The target was the tetrapyrrole biosynthesis uroporphyrinogen III synthase domain-containing protein of Taylorella asinigenitalis.

Target sequence: MPALKIMPLIPPQDILSLDLISSLQYIFFVSKNAVAIFFKNFEKYAKALPTQIKFLCVGPGTASEIRKYSAADAEIIFPENDVHDSYSLYLKIHKLVRPNSKILIVKGEGGREFFKTAMSKDGHEIYELEIYKRLSKDYSGQEMLIFSNLDSQDDLAILFTSPDGIRGLMPQLEKYCEPELLKRTLYLILHENHRDLLPNKKCEIVSLEANIIHAKLASIFEPMKYNIKH

Starting nanobody, numbered sequentially: QVQLQESGGGLVQPGGSLRLSCAASGFGSDDYNDYWVRQAPEKGLEWVSTIEGSGGTTYYADSVKGRFTVSRDNAKNTLYLQMNSLKPEDAAQYYCVKLVHLSSGTSAYYRGQGTQVTVSS

Predicted structure:
Amino acid sequence: MPALKIMPLIPPQDILSLDLISSLQYIFFVSKNAVAIFFKNFEKYAKALPTQIKFLCVGPGTASEIRKYSAADAEIIFPENDVHDSYSLYLKIHKLVRPNSKILIVKGEGGREFFKTAMSKDGHEIYELEIYKRLSKDYSGQEMLIFSNLDSQDDLAILFTSPDGIRGLMPQLEKYCEPELLKRTLYLILHENHRDLLPNKKCEIVSLEANIIHAKLASIFEPMKYNIKH
Amino acid sequence: QVQLQESGGGLVQPGGSLRLSCAASGFGSDDYNDYWVRQAPEKGLEWVSTIEGSGGTTYYADSVKGRFTVSRDNAKNTLYLQMNSLKPEDAAQYYCVKLVHLSSGTSAYYRGQGTQVTVSS
């Protein structure tokens, strides 16, 4: 069973007019879910997009989803590197976007505002459409017991292999664990852009290669060493 | 509630032997990976050995290969490190580490409080 569910939202019609949609120069889809829901469930908006609209996304997976619904010659822009995040997208496009452009961000509920803030500082008009939320799957009570009764911040490190794991576990930890435990725990992530899901937490980026994990185990706990004094 | 408790440290002469134990409780039934790491005074943590949860495959740092043997007794939930031909450079605080797999590709590493090994002539 999947760990997370996607629940579409329906925005109020009065907030985003069809005239606004038809005036856009760029539309940024943050995920495959954003693309699919927009084109399937928000057809009036999709039909209102200008024919010359340029599509923005963070990677080839979302780009492929856009191509399922867009014109064959539609321009789709995403970062060429393996880091598929909104910072990488900003670096690619901020000098290429026409001054004073109107940009719609199609996203899930909540999230970080880096791209909106950066493009707004560059003088663009940024609009947001929140069209889904992620529903976390509850971890079992037995799984959650392994986080109870910890005495030291240096005794625990948590590896997340995906942002979905972070979104699923962290709300339950915040609910059932002492805040000081969560603050001193070391969180291991695979990509720098996942750091935004763990605000004010000790995070380090790691590789999952088996021989690197063994050699890196000591370095994973290296910060814990400096907190043990005699 | 989960706990890791190391024991078996102590004072030994060069060339001697010790067996360290790490008793685990509260982790449930397991296919967890277990590790030994050590820390000498004023040095960083050093990986020593790994035993995989499934299959029991073992790995060793070059500095201990041939002298140390990691093993596990699943009935007692206890990890062991048999240390032979001890050298002064093996003196350290020894910690066990347990890797626990959770749902959604999430894992947790737990470290015990450690046991001291001293090697002196």

All structures and outcomes here were computed, and none was confirmed by experiment.

The first candidate changed Ser104 to Phe in the binder's CDR3 and was predicted to bind more tightly. Serine had only grazed the target, whereas the phenyl ring lay against target Asp164, Gly165, Gly168 and Leu169 in a shifted pose. Glycines leave a helix surface open, which probably suited a broad, flat side chain. This candidate became the parent.

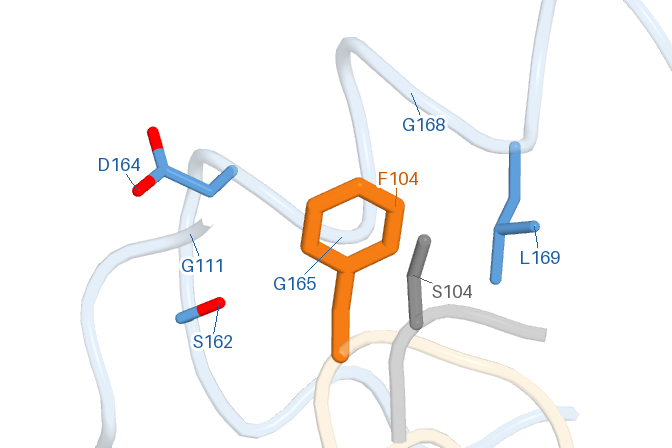
Ser104 to Phe, with the old side chain in gray, the new in orange and target residues, including Asp164, Gly165 and Leu169, in blue. These views use one predicted model apiece and draw its polar contacts as dashes; the text goes by what most predictions agree on, which may be fewer bonds.

Pairing Tyr32 to Leu in CDR1 with Ser103 to Gly in CDR3 gave a candidate predicted to bind far more weakly. Tyr32 had made no lasting contact, and Ser103 had only brushed target Tyr139 and Leu169, yet the binder could no longer be placed reliably. Glycine may have loosened the loop, but neither edit could be blamed alone.

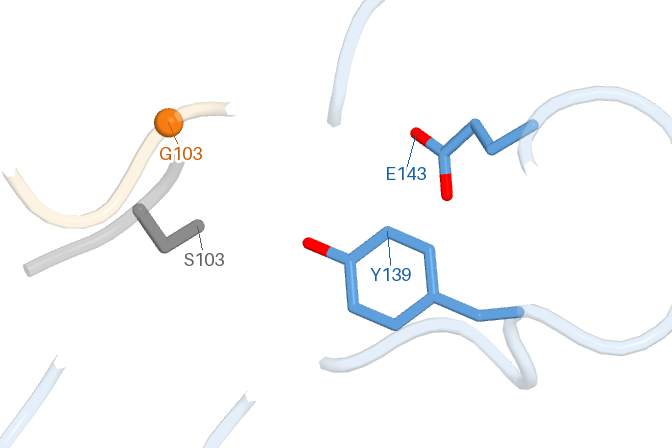
Ser103 to Gly, with target Tyr139 and Glu143.

With Ser107 to His in CDR3, predicted binding was essentially unchanged. Histidine kept the backbone hydrogen bond to target Leu159 and added packing against that residue. The extra contact brought no clear benefit, so the parent kept serine.

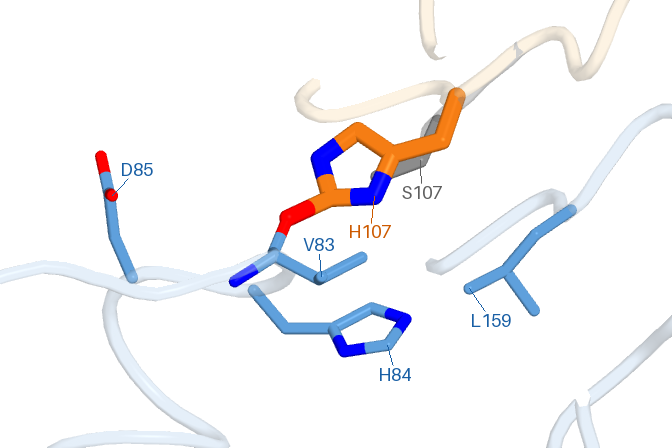
Ser107 to His, with target His84, Asp85 and Leu159.

A candidate carrying Thr106 to Met in CDR3 was predicted to bind much more weakly. Threonine had rested against target Phe160 and Leu169, while methionine yielded no dependable pose. Short, beta-branched threonine favors an extended backbone and may have fitted where a longer chain could not.

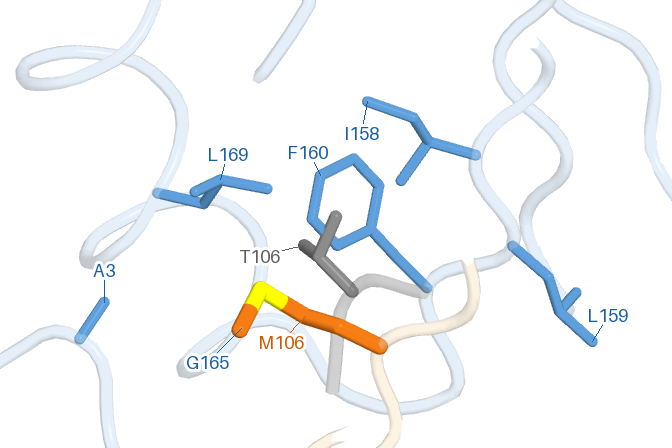
Thr106 to Met, with target Ile158, Phe160 and Leu169.

After Leu102 to Tyr in CDR3, the nanobody was expected to bind more weakly. Leucine had touched target Glu143, Phe147 and Leu169, whereas tyrosine met Lys137, Tyr139, Met144 and Phe147. The pose moved, and binder Phe104 lost target Gly168 and Leu169, suggesting that the larger ring was accommodated at its neighbors' expense. Leucine stayed.

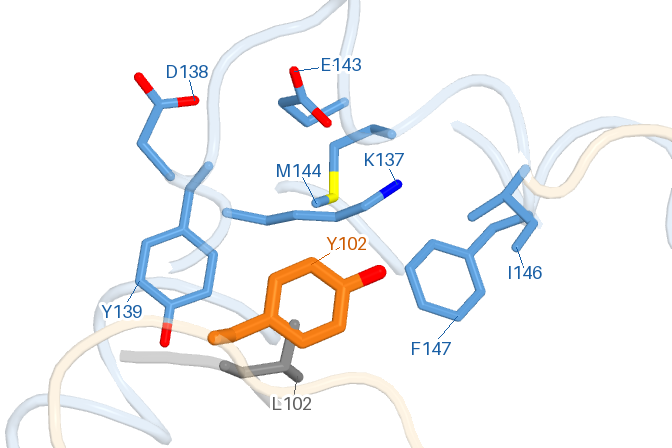
Leu102 to Tyr, with target Lys137, Tyr139, Met144 and Phe147.

Ser54 to Glu in CDR2 came together with Ser107 to Arg, and this candidate was predicted to bind more tightly. Ser54 had skimmed target Lys32, and glutamate found no steady partner. Arginine preserved the backbone bond to target Leu159 and also lay against it, while binder Val2 gained a backbone bond to target Ile146. Both edits entered the parent, although this comparison could not divide the credit.

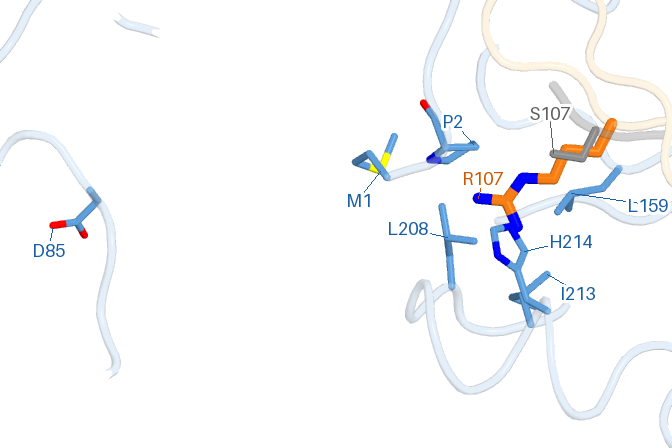
Ser107 to Arg, with target Asp85, Leu159 and Leu208.

Combining Gly105 to Ser with Arg107 to Ser, both in CDR3, produced a candidate modelled as binding far more weakly. In the parent, the backbones of these residues had hydrogen-bonded to target Thr161 and Leu159, respectively. With both changed, no credible complex emerged, and either edit might have been responsible.

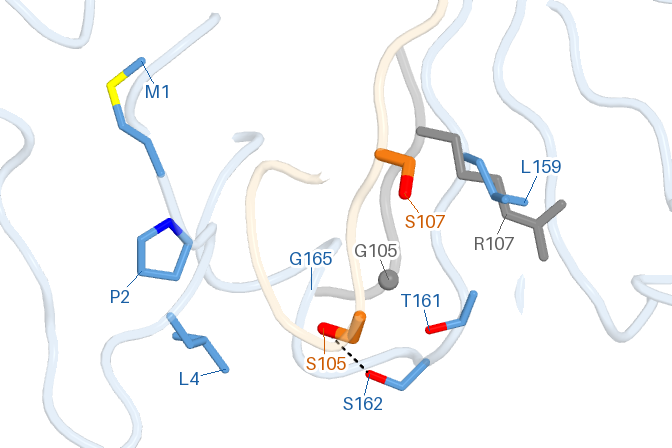
Gly105 to Ser and Arg107 to Ser, with target Leu159, Thr161 and Ser162.

With Arg107 to Ser alone, the nanobody was predicted to bind more weakly. The backbone bond to target Leu159 survived, but the packing against it disappeared and the pose shifted. This supported keeping arginine for its own contribution. Since histidine had also touched Leu159 without benefit, arginine's length or charge may have mattered, though the contacts did not settle this.

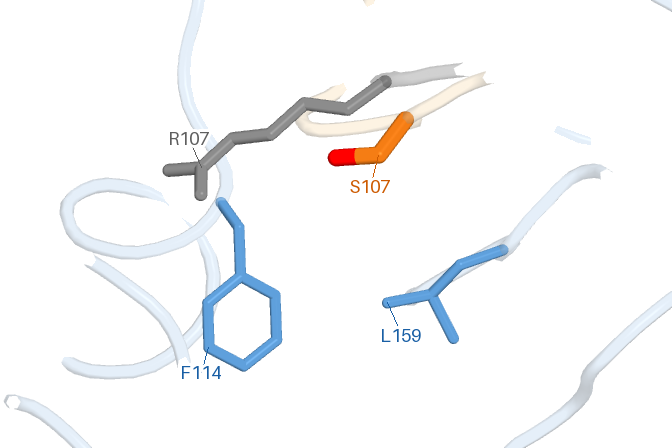
Arg107 to Ser, with target Phe114 and Leu159.

Changing Ala108 to Leu in CDR3 yielded a candidate predicted to bind more tightly. Alanine had reached only target Phe147, while leucine also reached Leu156 and Ile158, probably filling a hydrophobic space too large for a methyl group. The pose adjusted, bringing binder Leu102 against target Tyr139 and Phe147. The edit was carried forward.

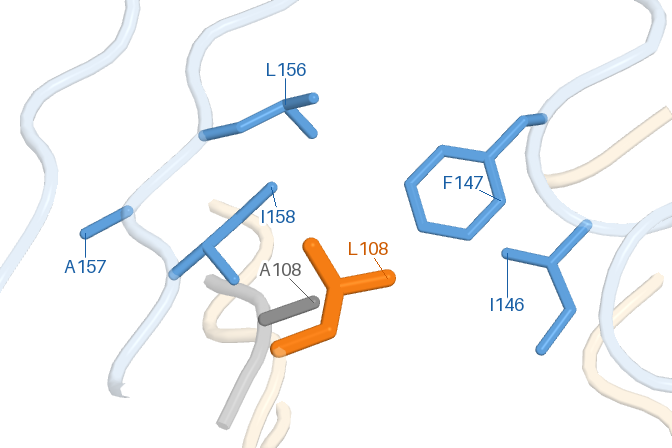
Ala108 to Leu, with target Phe147, Leu156 and Ile158.

On this parent, Leu102 to Arg gave a nanobody expected to bind much more weakly. Leucine had nestled among target Tyr139, Glu143 and Phe147, and arginine left the pose unresolved. Despite the nearby glutamate, this largely aromatic patch seemed ill suited to a long, charged side chain.

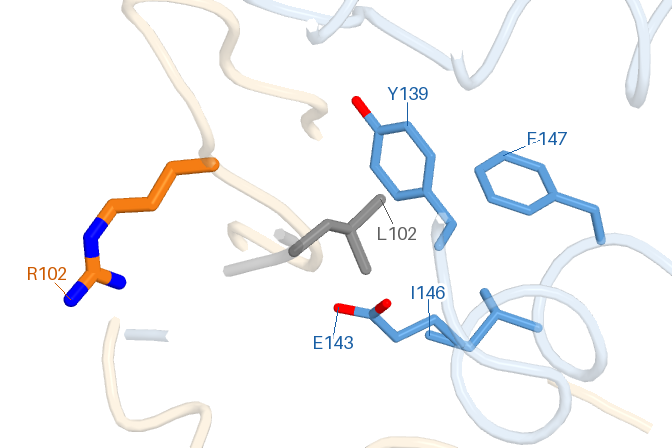
Leu102 to Arg, with target Tyr139, Glu143 and Phe147.

Tyr35 to Phe in CDR1 left predicted binding about the same. Either ring leaned on target Leu217, so the hydroxyl appeared dispensable, even though some contacts elsewhere lapsed. The parent retained tyrosine.

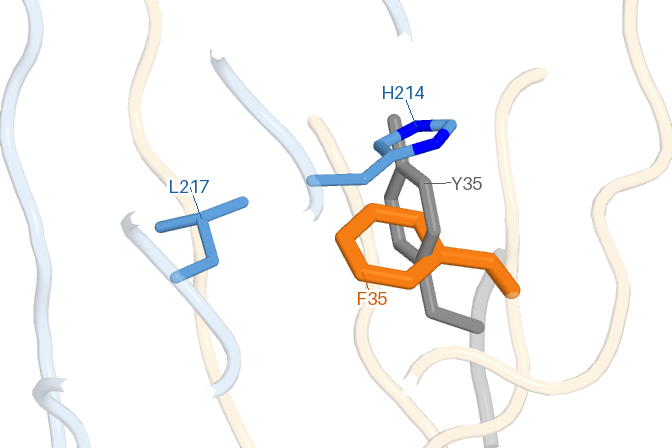
Tyr35 to Phe, with target His214 and Leu217.

When Leu102 to Tyr was tried on the current parent, the candidate was predicted to bind far more weakly. Tyrosine kept target Tyr139 but exchanged Glu143 and Phe147 for Leu4 and Leu169. In the altered pose, binder Ser103 lost its hydrogen bonds to target Glu143 and its contact with Tyr139. Extra bulk here again appeared to displace neighboring residues.

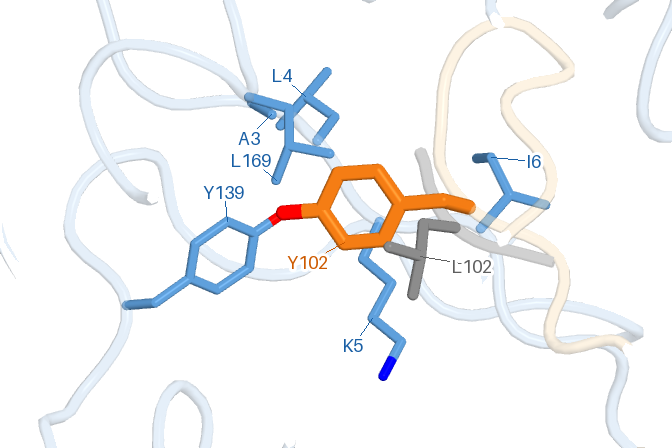
Leu102 to Tyr, with target Leu4, Tyr139 and Leu169.

A candidate with both Gly105 to Ala and Tyr109 to Glu in CDR3 was computed to bind much more weakly. It had no trustworthy pose. Tyr109 had paired its backbone with target Ala157 and laid its ring against Leu217 and Phe221. A carboxylate would plausibly suit that nonpolar surface poorly, but the added methyl at binder position 105 could also have caused the loss.

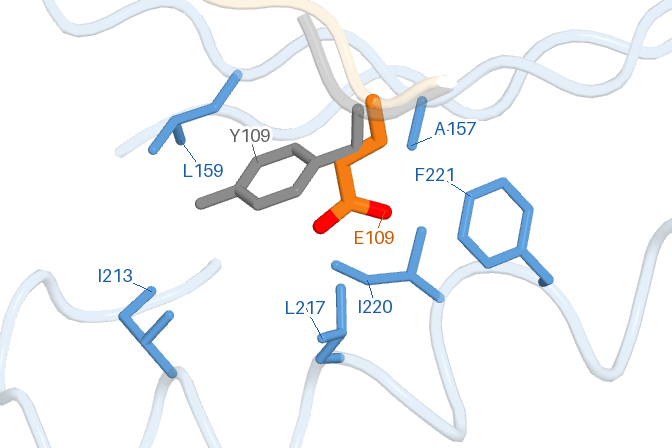
Tyr109 to Glu, with target Ala157, Leu217 and Phe221.

Given Gly105 to Ser by itself, the nanobody was predicted to bind far more weakly. Glycine's backbone had bonded to target Thr161, and with serine no convincing arrangement was found. The loop probably needed glycine's small size or unusual backbone angles, which would also fit both paired candidates that replaced it.

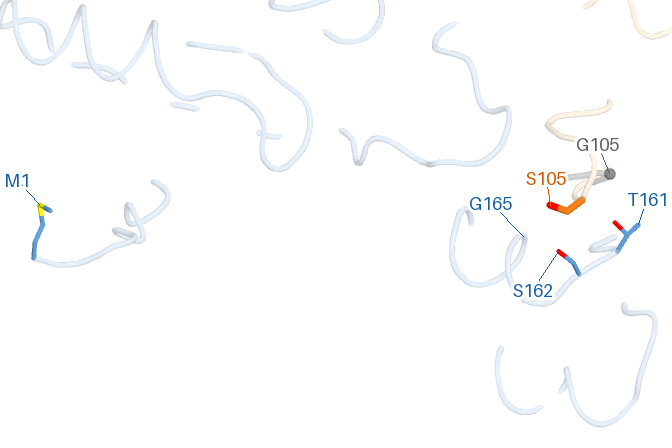
Gly105 to Ser, with target Thr161, Ser162 and Gly165.

Thr106 to Asp resulted in a candidate predicted to bind much more weakly. Aspartate stayed against target Phe160 and formed hydrogen bonds to Thr161, but gave up threonine's packing and hydrogen bond with target Tyr139. Binder Gly105 also lost its bond to Thr161. The new bonds may not have repaid the cost of partly burying a charge.

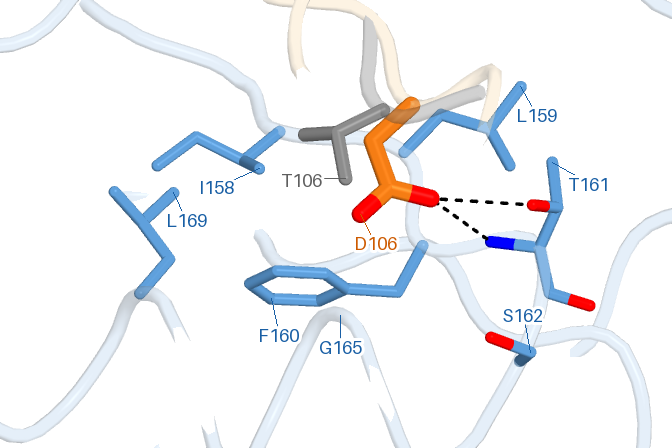
Thr106 to Asp, with target Phe160, Thr161 and Leu169.

The best design overall carried Ser54 to Glu, Ser104 to Phe, Ser107 to Arg and Ala108 to Leu. It was predicted to bind far more tightly than the start, with a confidently modelled interface.

Its sequence: QVQLQESGGGLVQPGGSLRLSCAASGFGSDDYNDYWVRQAPEKGLEWVSTIEGEGGTTYYADSVKGRFTVSRDNAKNTLYLQMNSLKPEDAAQYYCVKLVHLSFGTRLYYRGQGTQVTVSS

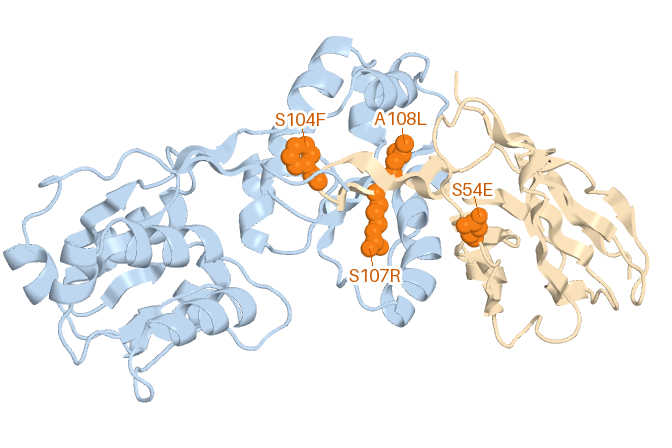
The whole final complex, with the target in pale blue, the binder in pale orange and the side chains that differ from the start as orange spheres.

The predictions favored a binder whose CDR3 ran along a target strand, with Arg107, Tyr109 and Arg111 pairing their backbones with target Leu159, Ala157 and Asp155, and Arg111 adding a salt bridge to Asp155. They preferred arginine at binder position 107, leucine over alanine at 108 for the hydrophobic patch around target Phe147, and an aromatic ring at 104 beside target Asp164 and Gly165. Binder Tyr35, Leu45, Val97 and Tyr109 covered the target helix bearing Leu217 and Phe221, with either tyrosine or phenylalanine serving at 35. Glu54 had no demonstrated role.

The predictions also favored keeping the binder's compact residues: leucine at 102, glycine at 105 and threonine at 106. They argued against greater bulk or charge at 102, a side chain at 105, and a long or acidic one at 106. Keeping Ser103 and Tyr109 looked prudent too, although each was changed only alongside another edit.